# Side-chain swaps in a nanobody against acetolactate synthase

The nanobody in this example covered a patch of acetolactate synthase from Rhodobacterales where β-strands, bearing arginine and aromatic side chains, lie beside a long loop rich in small residues.

Target sequence: MVPVPSGQHVELTEVLLDDTPGETWARFRFVAPQIARDGGDISYETAIADMDALCRGLILPYLEEYDLDPRRIVISLSDRDVPFGAADPDATQFFEAYRPNAADCIWEEF

Starting nanobody (VHH): QVQLQESGGGLVQAGGSLRLSCAASGHTSSINVMGWFRQAPGKEREFVGAIEWRAGETSYADSVKDRFTISRDNAKNTVYLEMNNLKPEDTAVYYCAASSSPWNLSNREKDYDYWGQGTQVTVSS

Numbering runs sequentially along each chain and follows no antibody scheme. All structures and outcomes described here were predicted by computer, and none was measured.

At the start, the binder's CDR2 lay against target Arg27, Arg29 and Phe95 on the strands, CDR3 reached the loop around target Pro89, and the framework met target Phe110. Each variant was built from and compared with the best design so far, called the template.

## D111A

Alanine replaced Asp111 of CDR3, which only grazed target Pro89. The variant ranked far worse and could not be placed reliably on the target. So faint a contact does not explain the loss.

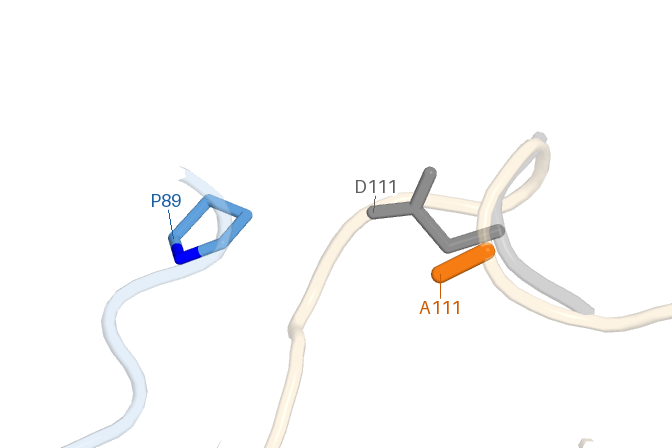
D111A overlaid on the template's pose near target Pro89, with the old side chain gray, the new one orange and the target blue. Throughout, dashed lines are the polar contacts of just the one model drawn; the text follows the consensus of the predictions, so the two can differ.

## D111L

The same aspartate, at the edge of target Pro89, became leucine. Computed binding went down, and the pose was again uncertain. Since both a small and a larger nonpolar residue fell short, the carboxylate may help to shape CDR3.

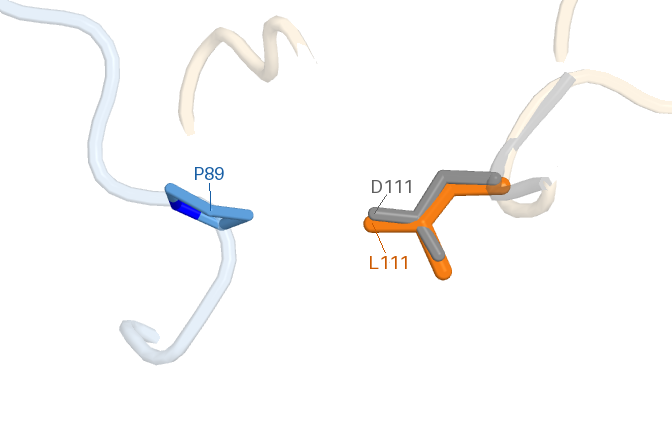
D111L overlaid on the template's pose beside target Pro89.

## E52D+L105I

Binder Glu52 rested on target Phe95, while Leu105 brushed the target loop from Ala86 to Asp88. Shortening the first to aspartate and changing the second to isoleucine was predicted to be damaging. No dependable pose emerged, and the effects of the two swaps could not be separated.

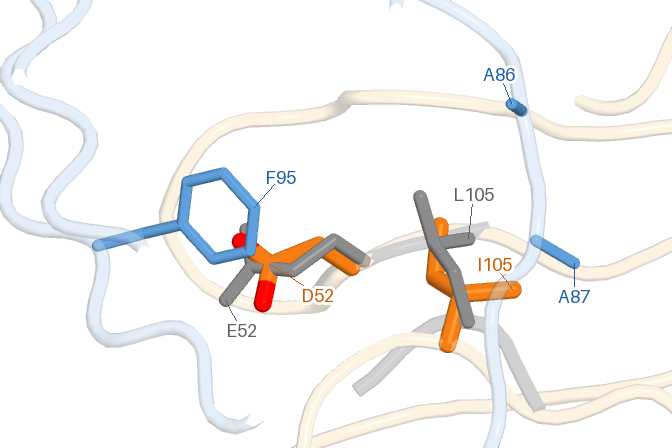
E52D+L105I with target Ala86, Ala87 and Phe95.

## E52V+E57G

Valine and glycine replaced two CDR2 glutamates. Both touched target Phe95, and Glu57 also met Phe84 and formed a salt bridge with Arg29. The modelled interaction became much weaker, with no settled pose. Losing the salt bridge is a plausible cause, although the valine may have contributed.

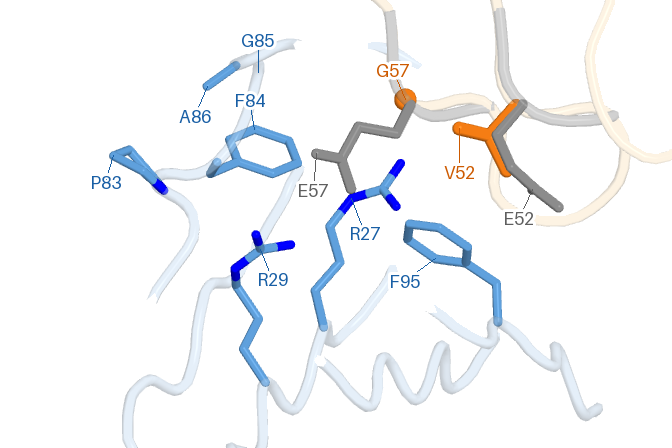
E52V+E57G overlaid on the template's pose near target Arg29, Phe84 and Phe95.

## G56K+E57I

Binder Gly56, marginally in contact with target Arg27, became lysine, and the salt-bridging Glu57 became isoleucine. This variant underperformed badly in silico. Its placement was unreliable, but removing an acid and adding a base beside two target arginines was probably unfavorable.

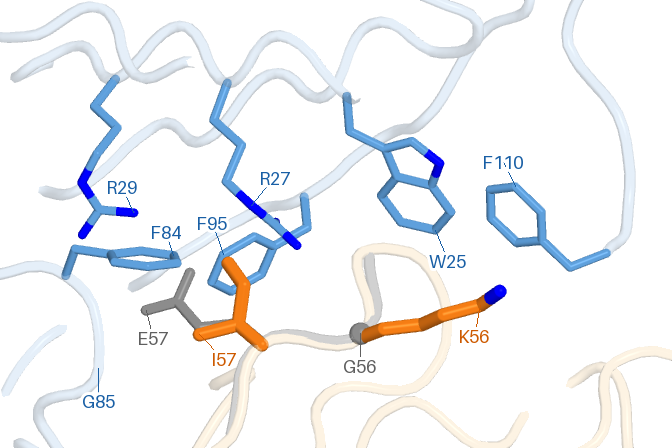
G56K+E57I overlaid on the template's pose near target Trp25, Arg27 and Arg29.

## E57D

Binder Glu57, the partner of target Arg29, was shortened by one methylene group. The variant ranked worse and lacked a clear binding mode. Because aspartate keeps the charge, the result suggests that reach also matters.

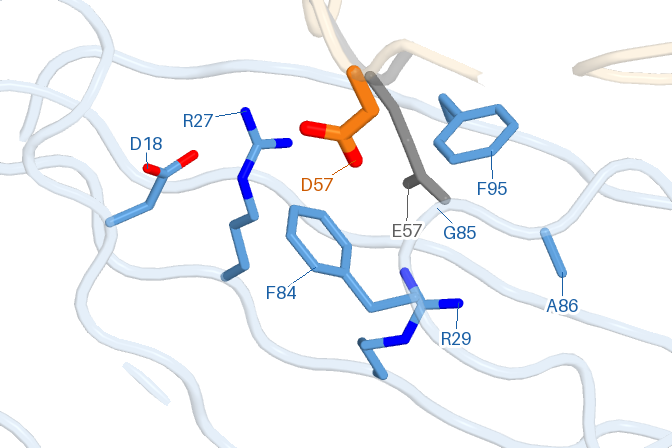
E57D overlaid on the template's pose near target Arg29, Phe84 and Phe95.

## A55Y+P102H+W103D

Binder Ala55 touched target Val74 and Phe95 and hydrogen-bonded through its backbone to Arg27. In CDR3, Pro102 lay against target Phe94 and Trp103 against Arg37. With tyrosine, histidine and aspartate in their respective places, computed binding went down. Three simultaneous swaps and an uncertain pose left the cause open.

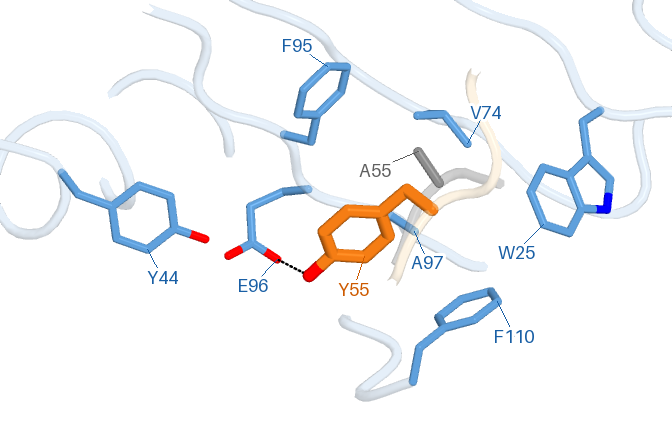
A55Y with target Trp25, Val74 and Phe95.

## R54W

Tryptophan replaced binder Arg54, which skimmed target Tyr44, Phe95, Glu96, Ala97 and Phe110. The swap was predicted to be severely damaging, and no trustworthy complex formed. Despite the aromatic neighbors, a rigid indole may have been too bulky.

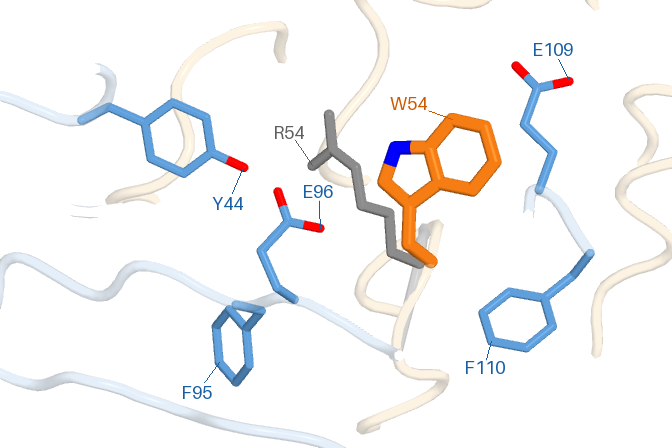
R54W overlaid on the template's pose near target Tyr44, Phe95, Glu96 and Phe110.

## E52L+E57Y

The binder's two glutamates over target Phe95 became leucine and tyrosine. The variant ranked far below the template and found no convincing pose. Any added hydrophobic contact apparently could not make up for the lost acids, one of which had paired with target Arg29.

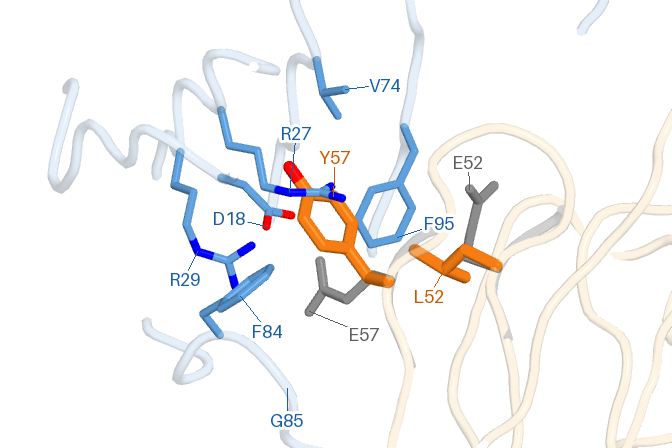
E52L+E57Y overlaid on the template's pose near target Arg29, Phe84 and Phe95.

## S106R+N107P

In CDR3, Ser106 lightly touched target Ala87 and Pro89, and Asn107 sat against Ala87. Swapping them for arginine and proline weakened the modelled interaction and left the pose in doubt. Arginine may have crowded the interface, or proline may have strained the backbone.

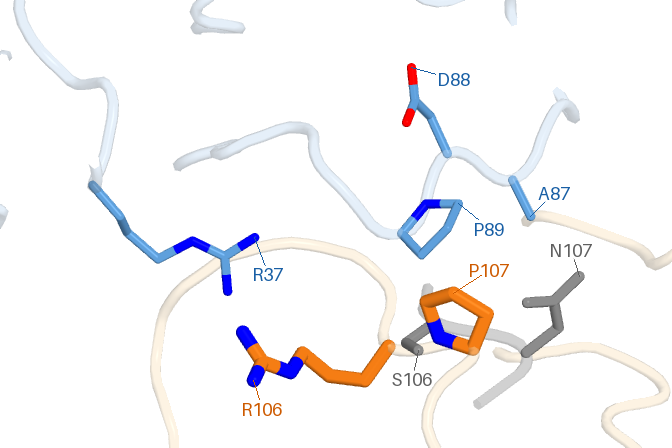
S106R+N107P with target Ala87, Asp88 and Pro89.

## E57F

Phenylalanine replaced binder Glu57 beside target Arg29, Phe84 and Phe95. Computed binding fell sharply, and no reliable contacts could be read. The loss exceeded that with aspartate, suggesting that this position needs negative charge more than another ring.

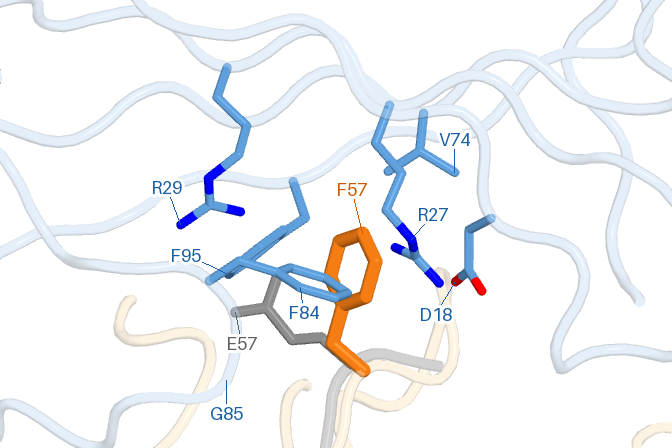
E57F overlaid on the template's pose near target Arg29, Phe84 and Phe95.

## G56N+E57D

Binder Gly56, just within reach of target Arg27, became asparagine, while Glu57, paired with Arg29, became aspartate. The pair underperformed in silico and had no well-defined pose. E57D alone had done likewise, so the shorter acid could account for the result.

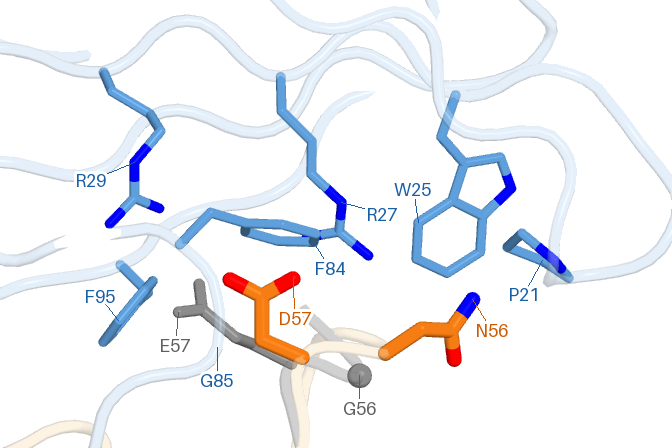
G56N+E57D overlaid on the template's pose near target Trp25, Arg27 and Arg29.

## R54T+G56A+L105I

Threonine, alanine and isoleucine replaced three binder residues with only glancing contacts: Arg54 near target Phe95 and Glu96, Gly56 near Arg27, and Leu105 along the loop. The variant ranked far better than the starting design and became the template.

Thr54 now nestled against target Phe95 and Glu96, Ala56 met Trp25, and Ile105 formed a backbone-to-backbone hydrogen bond with Asp88. Binder Ala55 lost its contact with target Val74. Compact side chains probably fitted the strands closely, and β-branched isoleucine may have favored a backbone shape suited to hydrogen bonding. No single swap could be credited with the gain.

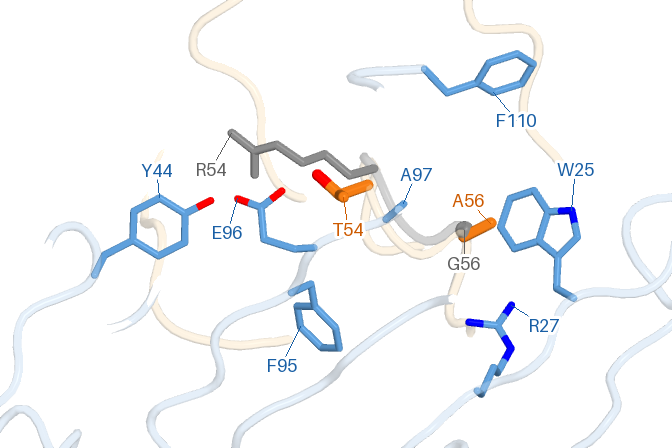
R54T+G56A with target Trp25, Arg27, Phe95 and Glu96.

## I105Y

The new Ile105, bonded through its backbone to target Asp88, was exchanged for tyrosine. The modelled interaction became far weaker, and the binder's position was no longer clear. The large ring may have kept the two backbones apart, and isoleucine stayed in the template.

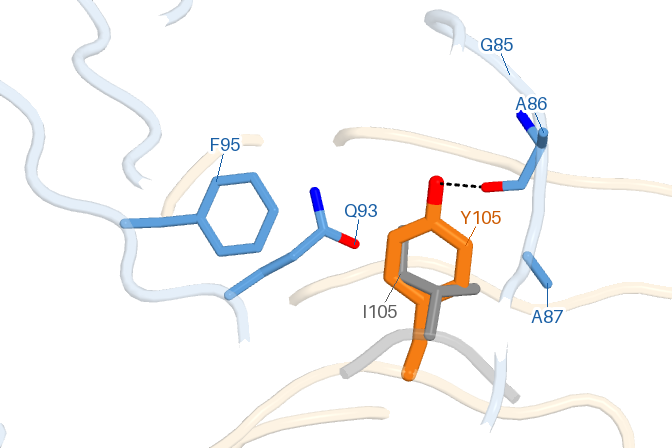
I105Y with target Ala86, Ala87, Gln93 and Phe95.

## N32R+R108L

Asn32 of CDR1, which had no lasting target contact, became arginine. Arg108 of CDR3, which lay on target Pro89 and formed a salt bridge with Asp90, became leucine. Together the swaps were predicted to be advantageous, and both were carried forward.

Leu108 kept the Pro89 contact without the salt bridge, binder Ile105 gained contact with target Ala87, and Arg32 found no steady partner. Leucine plausibly suited the nonpolar proline ring, although an indirect effect of Arg32 could not be excluded.

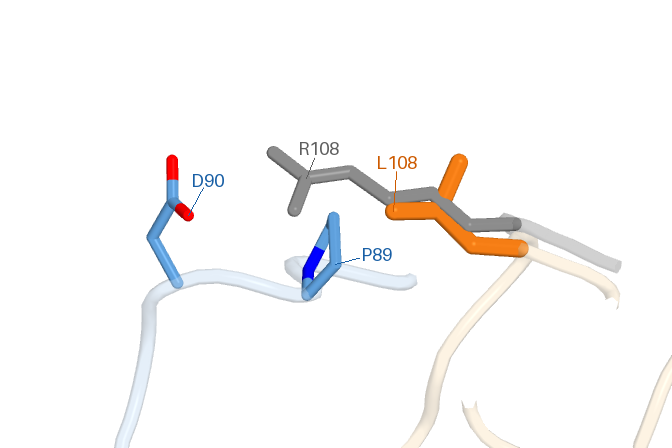
R108L with target Pro89 and Asp90.

## E52D

Binder Glu52, still against target Phe95, was shortened to aspartate, this time alone. Computed binding went down, so glutamate was retained. Asp52 still touched Phe95, and binder Glu57 gained a hydrogen bond to the backbone of target Gly85. These contacts do not explain the decline.

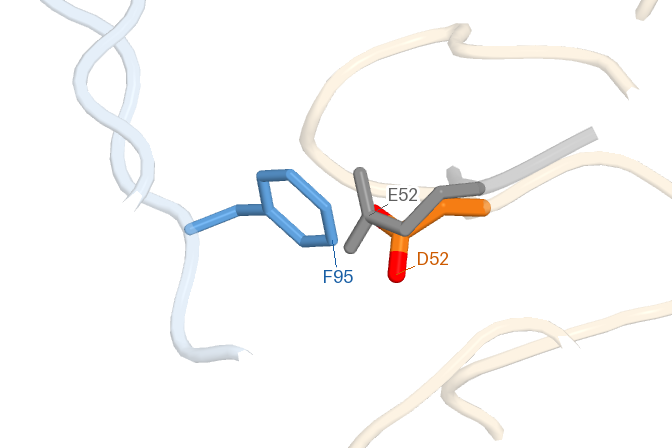
E52D with target Phe95.

## P102I

Isoleucine replaced binder Pro102, which in this template only brushed target Gln93 and Phe94. The variant outperformed the template in silico and replaced it.

Ile102 made no persistent target contact, but its neighbors changed partners. Binder Trp103 exchanged target Thr92 for Tyr44, and Asn104 traded a hydrogen bond to the backbone of target Asp88 for one to that of Ala91. Removing proline's constraint may have let CDR3 settle more favorably.

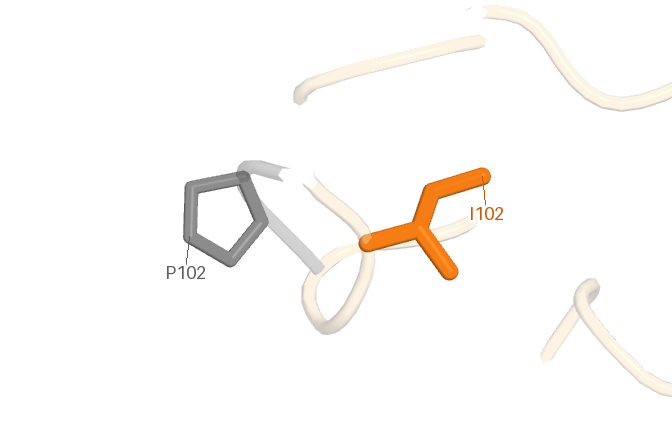
P102I, with the previous binder overlaid on the new pose.

## The resulting design

The best design carried N32R+R54T+G56A+P102I+L105I+R108L. It ranked far above the start, and its interface was predicted with confidence.

Final sequence: QVQLQESGGGLVQAGGSLRLSCAASGHTSSIRVMGWFRQAPGKEREFVGAIEWTAAETSYADSVKDRFTISRDNAKNTVYLEMNNLKPEDTAVYYCAASSSIWNISNLEKDYDYWGQGTQVTVSS

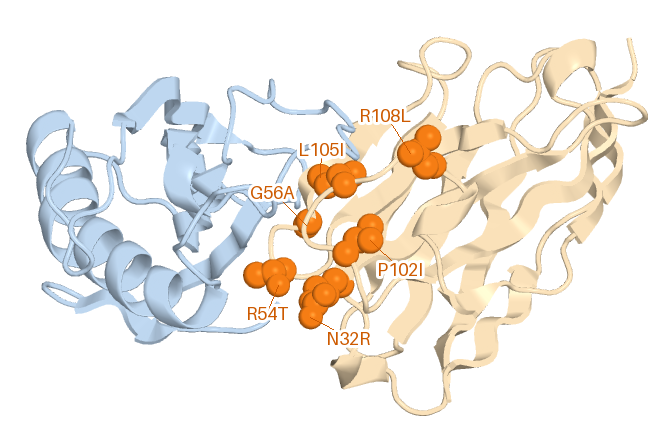
The whole final complex, with the target pale blue, the binder pale orange and the changed side chains as orange spheres.

## What the predictions favored

On the strands, the predictions favored a compact, acidic CDR2. Glu57 paired with target Arg29, Glu52 lay on Phe95, and every variant altering either ranked worse, even with aspartate. Small residues at 54 to 56 covered target Trp25, Phe95 and Glu96, with the Ala55 backbone bonded to Arg27. Framework Arg72 and Asn74 held target Phe110.

Along the target loop, they favored backbone hydrogen bonds and modest nonpolar side chains. Binder Ser59, Asn104 and Ile105 bonded to the target backbone, while Ile105 and Leu108 covered Ala87 and Pro89. The salt bridge to target Asp90 appeared dispensable. Isoleucine was preferred to proline at binder position 102, beside a Trp103 that lay against target Tyr44 and Phe94.

The swaps to avoid were large aromatics at binder positions 54, 57 and 105, shortening or removal of the acids at 52 and 57, and nonpolar replacements for Asp111, which mattered to predicted binding despite scarcely reaching the target.